Q: What is the target, and where does the binder sit on it?

The target sequence is: MSESELSERQLNIISMIKGNPFVTGKEMSVTMSVTQRTIERDLSVLQKAGIIRHEGRVNAGVWVILEQGNTNS

The starting nanobody (VHH) is: EVQLVESGGGLVQPGGSLTLSCAASGFTSSIDAMAWYRQAPGKKRELVAGISSSGSTRYMDSVKGRFTISRDNAKNSVYLQMNSLRAEDTAVYYCAAFRYSGGLLGGAKIYWGQGTLVTVSS

The two are predicted to dock like this:
């Protein structure tokens, strides 16, 4: 998935992770004034697309932005 | 050449305190985030505490209130103050530094130290 295929909200999530890779979905939902479920859905899309990976436990993990999130095309 | 060098590990009794230090050298630009990880025998490496470039912190639940992460941006150093140590805190502790490449989708490069052993003996 290329940058141009992402929603503005998904791009903002990536930007927030770059500023604080320890950010939680709850913190993102507060910052962006959307539901936590909306953030969780976006995080799932980004993970399935290979753009981000979560390392560690749900409450004590880190988001890692992966090199070249869409490499098979 | 980028290097991360940990120090401050050792043997301590339960209830004791240790301060871990990590000095980063060879970075030509700012480090985006720094963290401490630990790995106990037979377990996966896990995040203990992290600190962003703006000073936002994150702790694993079992160390909240006992451990404090801090950083000194002028020295490219990160510290972990460990108080009220427990046997379960015994592990090799690793310093990590995060840098993102250019562009919004630029991936993280993670640099690791060699580790410092903390043993909490009952």
């Amino acid at each position: 998935m290329s940058e141009s295929e992402l929603s503005e909200r998904q791009l903002n999530i990536i930007s927030m992770i770059k500023g604080n890779p320890f950010v939680t979905g709850k913190e993102m939902s507060v910052t962006m004034s959307v539901t936590q479920r909306t953030i969780e859905r976006d995080l799932s899309v980004l993970q399935k697309a290979g753009i981000i990976r979560h390392e560690g436990r749900v409450n004590a993990g880190v988001w890692v932005i992966l090199e070249q999130g869409n490499t098979n095309s | 050449e980028v290097q991360l060098v940990e120090s401050g590990g050792g043997l301590v009794q339960p209830g004791g305190s240790l301060t871990l230090s990590c000095a980063a050298s060879g970075f030509t630009s700012s480090i985006d985030a720094m963290a401490w990880y630990r790995q106990a025998p037979g377990k996966k490496r896990e995040l203990v505490a992290g600190i962003s470039s703006s000073g936002s912190t994150r702790y694993m639940d079992s160390v909240k209130g006992r451990f404090t992460i801090s950083r000194d941006n002028a020295k490219n150093s990160v510290y972990l103050q460990m108080n009220s140590l427990r046997a379960e805190d015994t592990a090799v502790y690793y310093c990590a530094a995060f840098r993102y490449s250019g562009g919004l989708l630029g991936g993280a490069k993670i640099y690791w130290g060699q580790g410092t052993l903390v043993t909490v003996s009952s």

A: The target is an HTH domain-containing protein from Prevotellaceae, possibly just one domain of it. Its site spans a helical surface including L11, I14 and K18, a loop carrying P21 and F22, and a strand including V62 to I65. Numbering runs sequentially along each chain, not by an antibody scheme. All structures and binding outcomes here are computed, and none has been measured.

Q: With the starting nanobody as the reference, could G50L+L104E weaken the interaction with the target?

A: Yes, it is predicted to weaken it greatly. G50 in CDR2 only grazes target F22, while L104 in CDR3 lies against target E3, L11, I14 and S15. The design has no reliable pose, so explanations are inferences: leucine may crowd F22, and glutamate may lose hydrophobic contact while repelling E3.

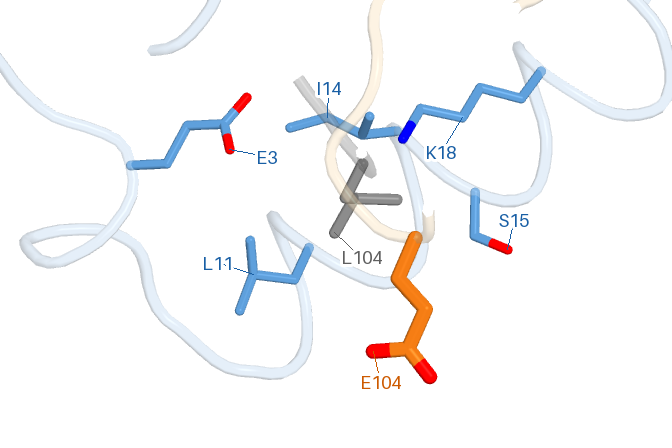
L104E, with the old side chain gray, the new one orange, and target E3, L11, I14, S15 and K18 blue. The close-ups each come from a single predicted structure, whose polar contacts are dashed; the discussion ignores those that don't recur across predictions.

Q: Does the nanobody bind better with Y100L+G107N?

A: No, predicted binding is worse. In CDR3, Y100 rests against target K18 and I65, and G107 brushes target I65 to E67. The new arrangement is uncertain, but losing either the aromatic ring or glycine's flexibility could be costly.

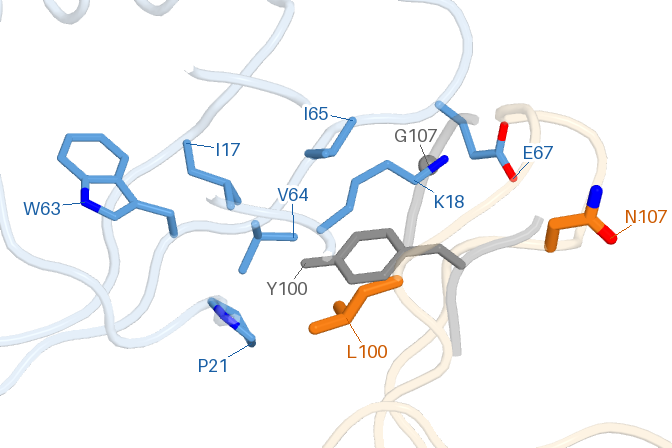
Y100L+G107N laid onto the reference pose, near target K18, I65 and E67.

Q: What does A33R+S52R do to binding?

A: It sharply weakens predicted binding. A33 in CDR1 sits against target P21 and F22, and S52 in CDR2 against target N20. Two long, charged side chains probably cannot fit where small ones meet this loop, though no dependable pose confirms that.

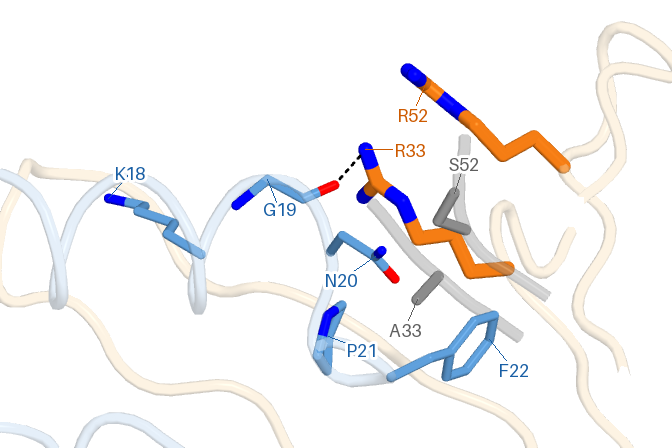
A33R+S52R beside target N20, P21 and F22.

Q: Could A33T+F98L weaken the interaction?

A: Yes, it likely does in the prediction. Threonine adds a branch where A33 meets target P21 and F22, and leucine replaces the CDR3 ring that touches target V62. The new contacts are unresolved, and neither substitution can be blamed alone.

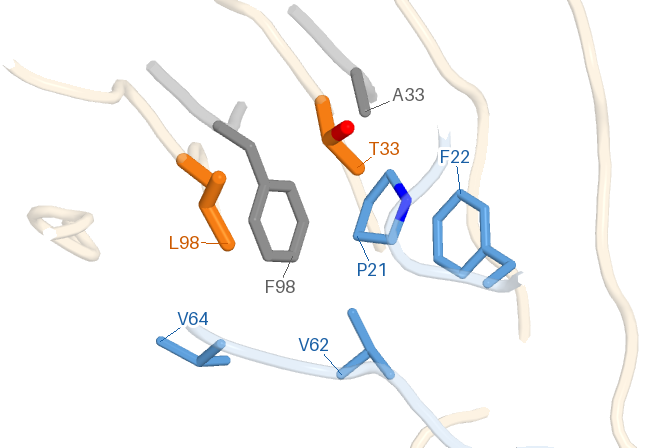
A33T+F98L with target P21, F22, V62 and V64.

Q: Is binding better with F98Y+G103R?

A: No, it is modelled as about the same. Tyrosine meets target V62 as phenylalanine does. R103 in CDR3 keeps the backbone hydrogen bond to target K18 and adds a salt bridge to target E67. Binder Y100 also gains a hydrogen bond to the backbone of target W63, and binder L105 reaches target L6. These additions bring no clear benefit, so the reference stays.

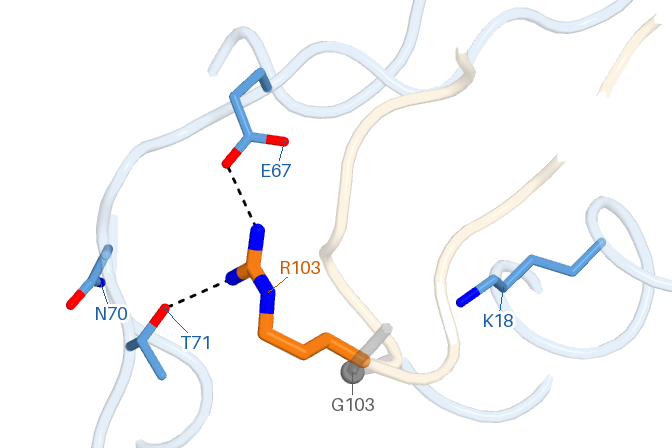
G103R near target K18 and E67.

Q: What does Y100D+L104W do to binding?

A: It is expected to weaken it. Aspartate removes the ring lying on target K18 and I65, and tryptophan may be too bulky for leucine's place by target L11 and I14. Without a trustworthy pose, both explanations are tentative.

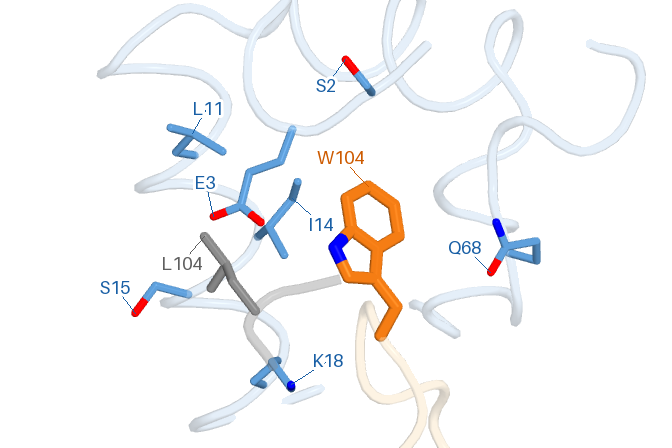
L104W laid onto the reference pose, among target E3, L11, I14 and K18.

Q: Could G50A+I110V weaken the interaction?

A: Yes, the prediction is weaker binding. Alanine adds a methyl group near target F22, and valine shortens the CDR3 side chain touching target V64. The new pose is unclear, but such small changes may matter if the fit is close.

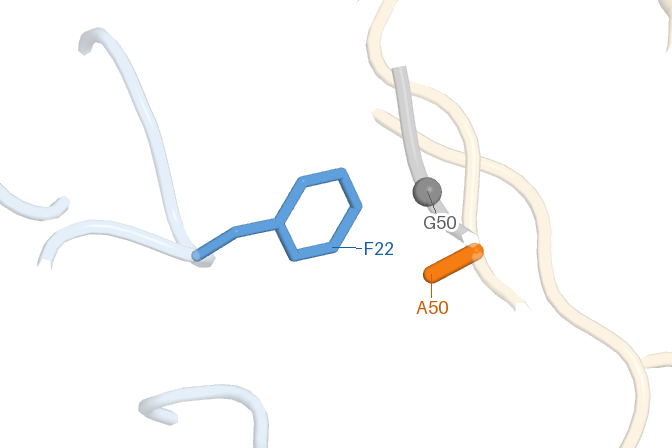
G50A next to target F22.

Q: Does the nanobody bind better with G50Q+S56T?

A: No, computed binding is worse. In the reference, these CDR2 residues only skim target F22 and N20, respectively. The design cannot be placed reliably, but like the other G50 replacements, it suggests little room beside F22.

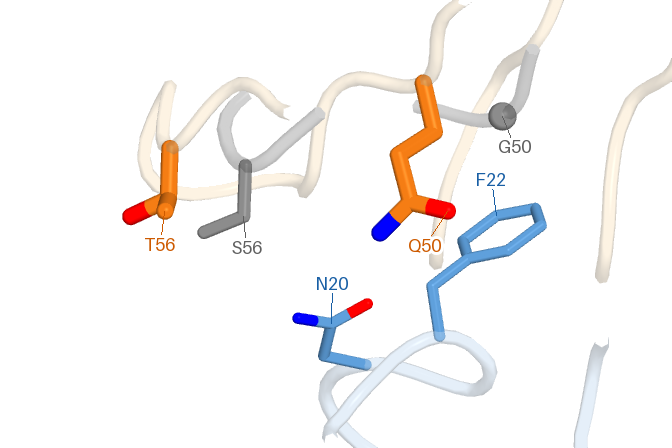
G50Q+S56T with target N20 and F22.

Q: What does G103R+L104R do to binding?

A: Nothing notable; predicted binding holds steady. R103 forms a salt bridge with target E67 and R104 with target E3, and both keep their backbone hydrogen bonds to target K18. R104 still touches target L11 but loses I14 and S15. Elsewhere, binder D61 bonds to target N59 and binder L105 meets target L6. The gains may merely offset the lost packing, and the reference is unchanged.

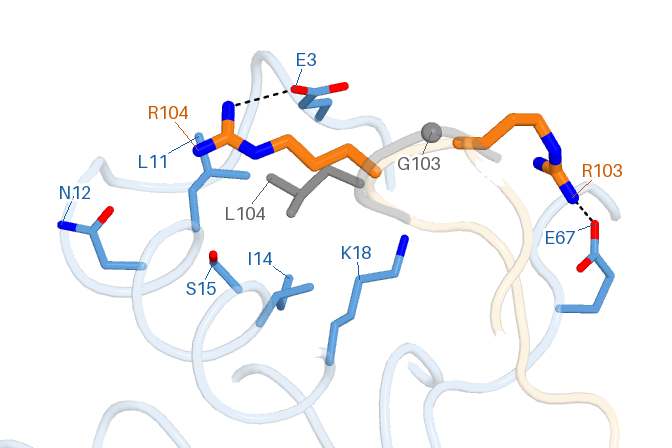
G103R+L104R with target E3, L11, K18 and E67.

Q: Could A35E+R58N weaken the interaction?

A: Yes, it is predicted to. A35 in CDR1 and R58 in CDR2 both touch target F22, and R58 also hydrogen bonds to its backbone and pairs with target E27. Asparagine cannot supply that salt bridge, and glutamate may bury a charge beside the ring, although the new geometry is uncertain.

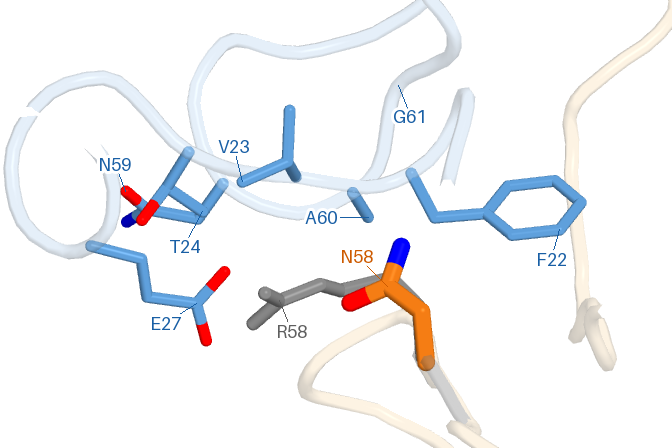
R58N laid onto the reference pose, near target F22 and E27.

Q: Is binding better with S52T+F98Y?

A: No, it is expected to stay about the same. T52 keeps contact with target N20 and adds F22, while Y98 still meets target V62. These conservative substitutions seem tolerated, but neither is carried forward.

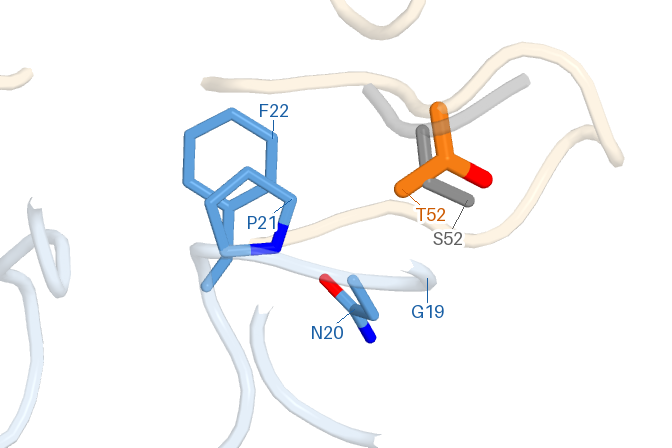
S52T beside target G19, N20, P21 and F22.

Q: What does Y100L+L104Y do to binding?

A: It weakens modelled binding. The ring against target K18 and I65 is lost again, and a larger ring replaces leucine by target L11 and I14. No firm pose emerges, but the two pockets may need different shapes, so that swapping their residues suits neither.

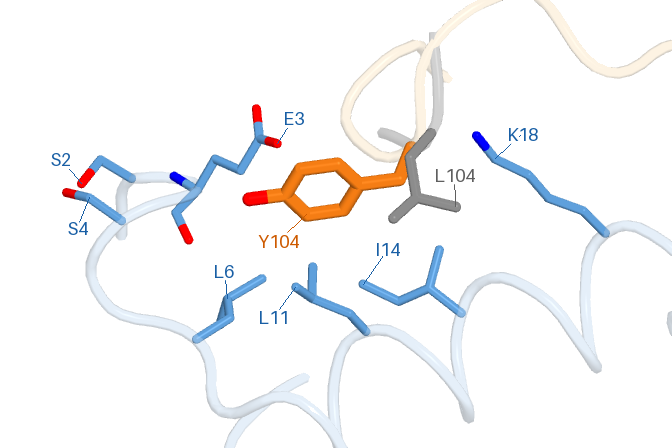
L104Y among target E3, L6, L11, I14 and K18.

Q: Could F98L+A108L weaken the interaction?

A: Unlikely; it is predicted to strengthen it greatly, and this design becomes the reference. L98 keeps target V62 and now reaches P21 and F22. L108 in CDR3 retains the backbone pairing with target I65 and adds side-chain contact with target V64. Both leucines plausibly fit this hydrophobic surface more closely.

Framework E46 also gains a salt bridge to target R57, binder L47 meets target A60, and binder Y100 meets target I17. Binder S101 loses its bond to target K18, and binder L104 leaves target S15. Since F98L fares worse alongside A33T, its partner matters, but neither leucine is tested alone.

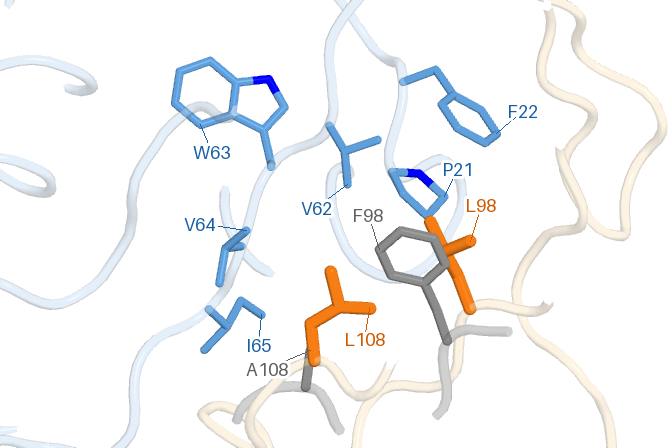
F98L+A108L with target P21, F22, V62, V64 and I65.

Q: Does the nanobody bind better with I51Y+K109T added?

A: Yes, predicted binding improves, making this the reference. Position 51 in CDR2 only grazes target F22 either way, and position 109 in CDR3 has no lasting target contact, so direct contacts do not explain the gain. The effect may be indirect: binder S52 now touches target F22, binder S54 bonds to the backbone of target G19, and binder D61 bonds to target N59, while binder A35 loses F22.

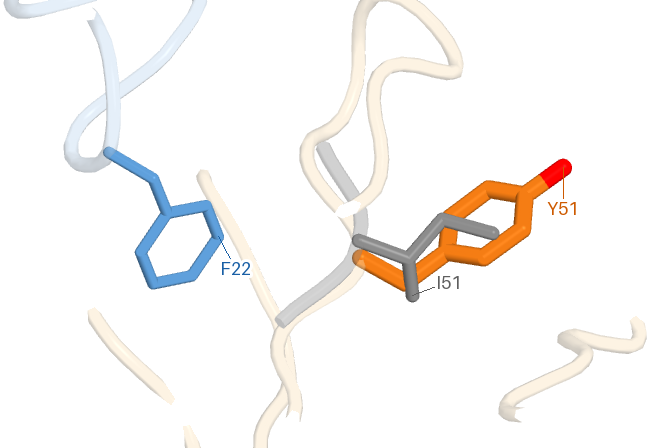
I51Y near target F22.

Q: What does G103I+L104R do to binding?

A: It weakens computed binding, so the reference stays. Both backbone bonds to target K18 survive, and R104 again trades contact with target I14 for a salt bridge to target E3. Binder D61 loses target N59, although binder S101 regains target K18 and binder L105 meets target L6. Unlike arginine, I103 cannot pair with target E67, which might leave the lost packing uncompensated, but the reference also differs from before.

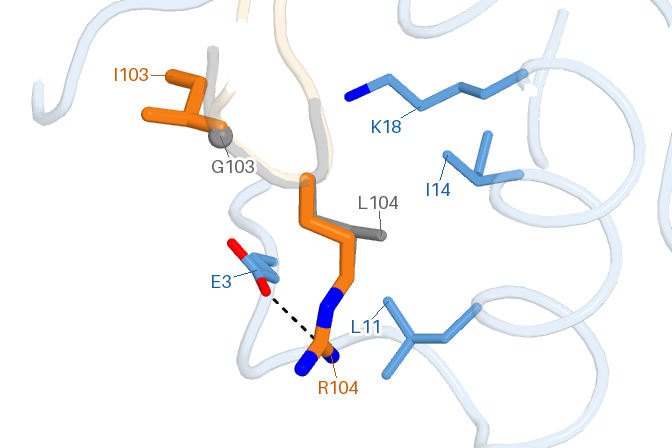
G103I+L104R with target E3, L11, I14 and K18.

Q: Could S101G+G107P weaken the interaction?

A: Unlikely; it is expected to strengthen it, and this design becomes the reference. Position 101 in CDR3 has only glancing contact with the target before and after. P107 rests against target E67, replacing glycine's backbone hydrogen bond, and binder A35 regains target F22. Proline may steady the loop while glycine eases a turn, though their contributions cannot be separated.

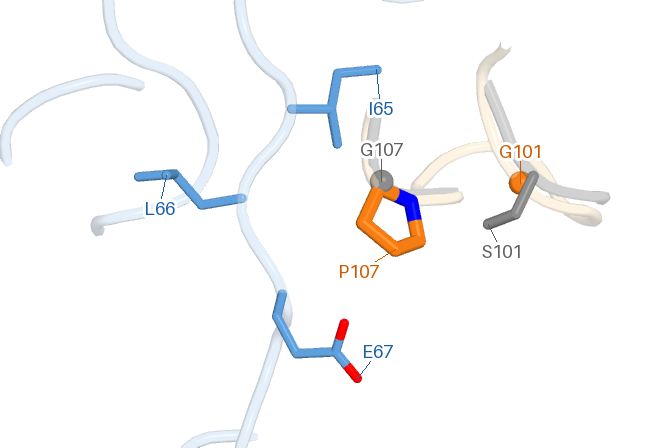
S101G+G107P with target I65, L66 and E67.

Q: Is binding better with Y51R+S56R?

A: No, it is predicted to be about the same, and neither substitution is kept. R51 only skims target F22, as tyrosine does. R56 gains contact with target N20, while binder S52 loses F22. These peripheral positions seem to have room for long side chains.

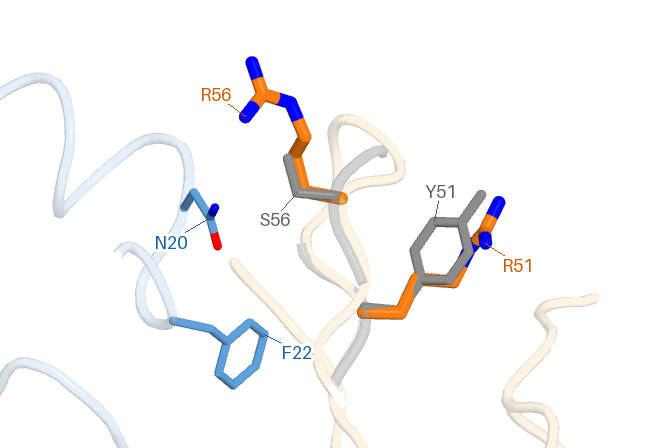
Y51R+S56R near target N20 and F22.

Q: Which design is best overall?

A: The one carrying I51Y+F98L+S101G+G107P+A108L+K109T. It is predicted to bind far better than the start, with a confidently modelled interface.

Its sequence is: EVQLVESGGGLVQPGGSLTLSCAASGFTSSIDAMAWYRQAPGKKRELVAGYSSSGSTRYMDSVKGRFTISRDNAKNSVYLQMNSLRAEDTAVYYCAALRYGGGLLGPLTIYWGQGTLVTVSS

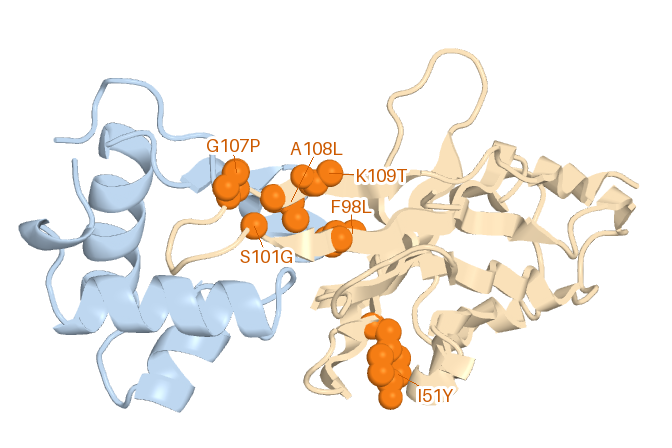
The whole final complex, with the target pale blue, the binder pale orange and the substituted side chains as orange spheres.

Q: What does this target want from a binder?

A: The predictions favor close hydrophobic packing around target P21, F22, V62 and V64, supplied by binder L47, L98 and L108, with small residues at binder positions 33, 35, 50 and 52. They favor keeping aromatic Y100 against target K18 and I65, and leucines at 104 and 105 along the target's helical surface. Binder R58 and E46 pair with target E27 and R57, while CDR3 backbone hydrogen bonds hold target K18 and I65. The pairs S101G+G107P and I51Y+K109T also help, perhaps by shaping the loops.

The predictions disfavor designs that enlarge G50, crowd the target's F22 loop with charges, replace Y100 or R58, or put an acidic or aromatic residue at binder position 104, though each warning rests on paired substitutions. Extra salt bridges from binder positions 103 and 104 bring no predicted gain.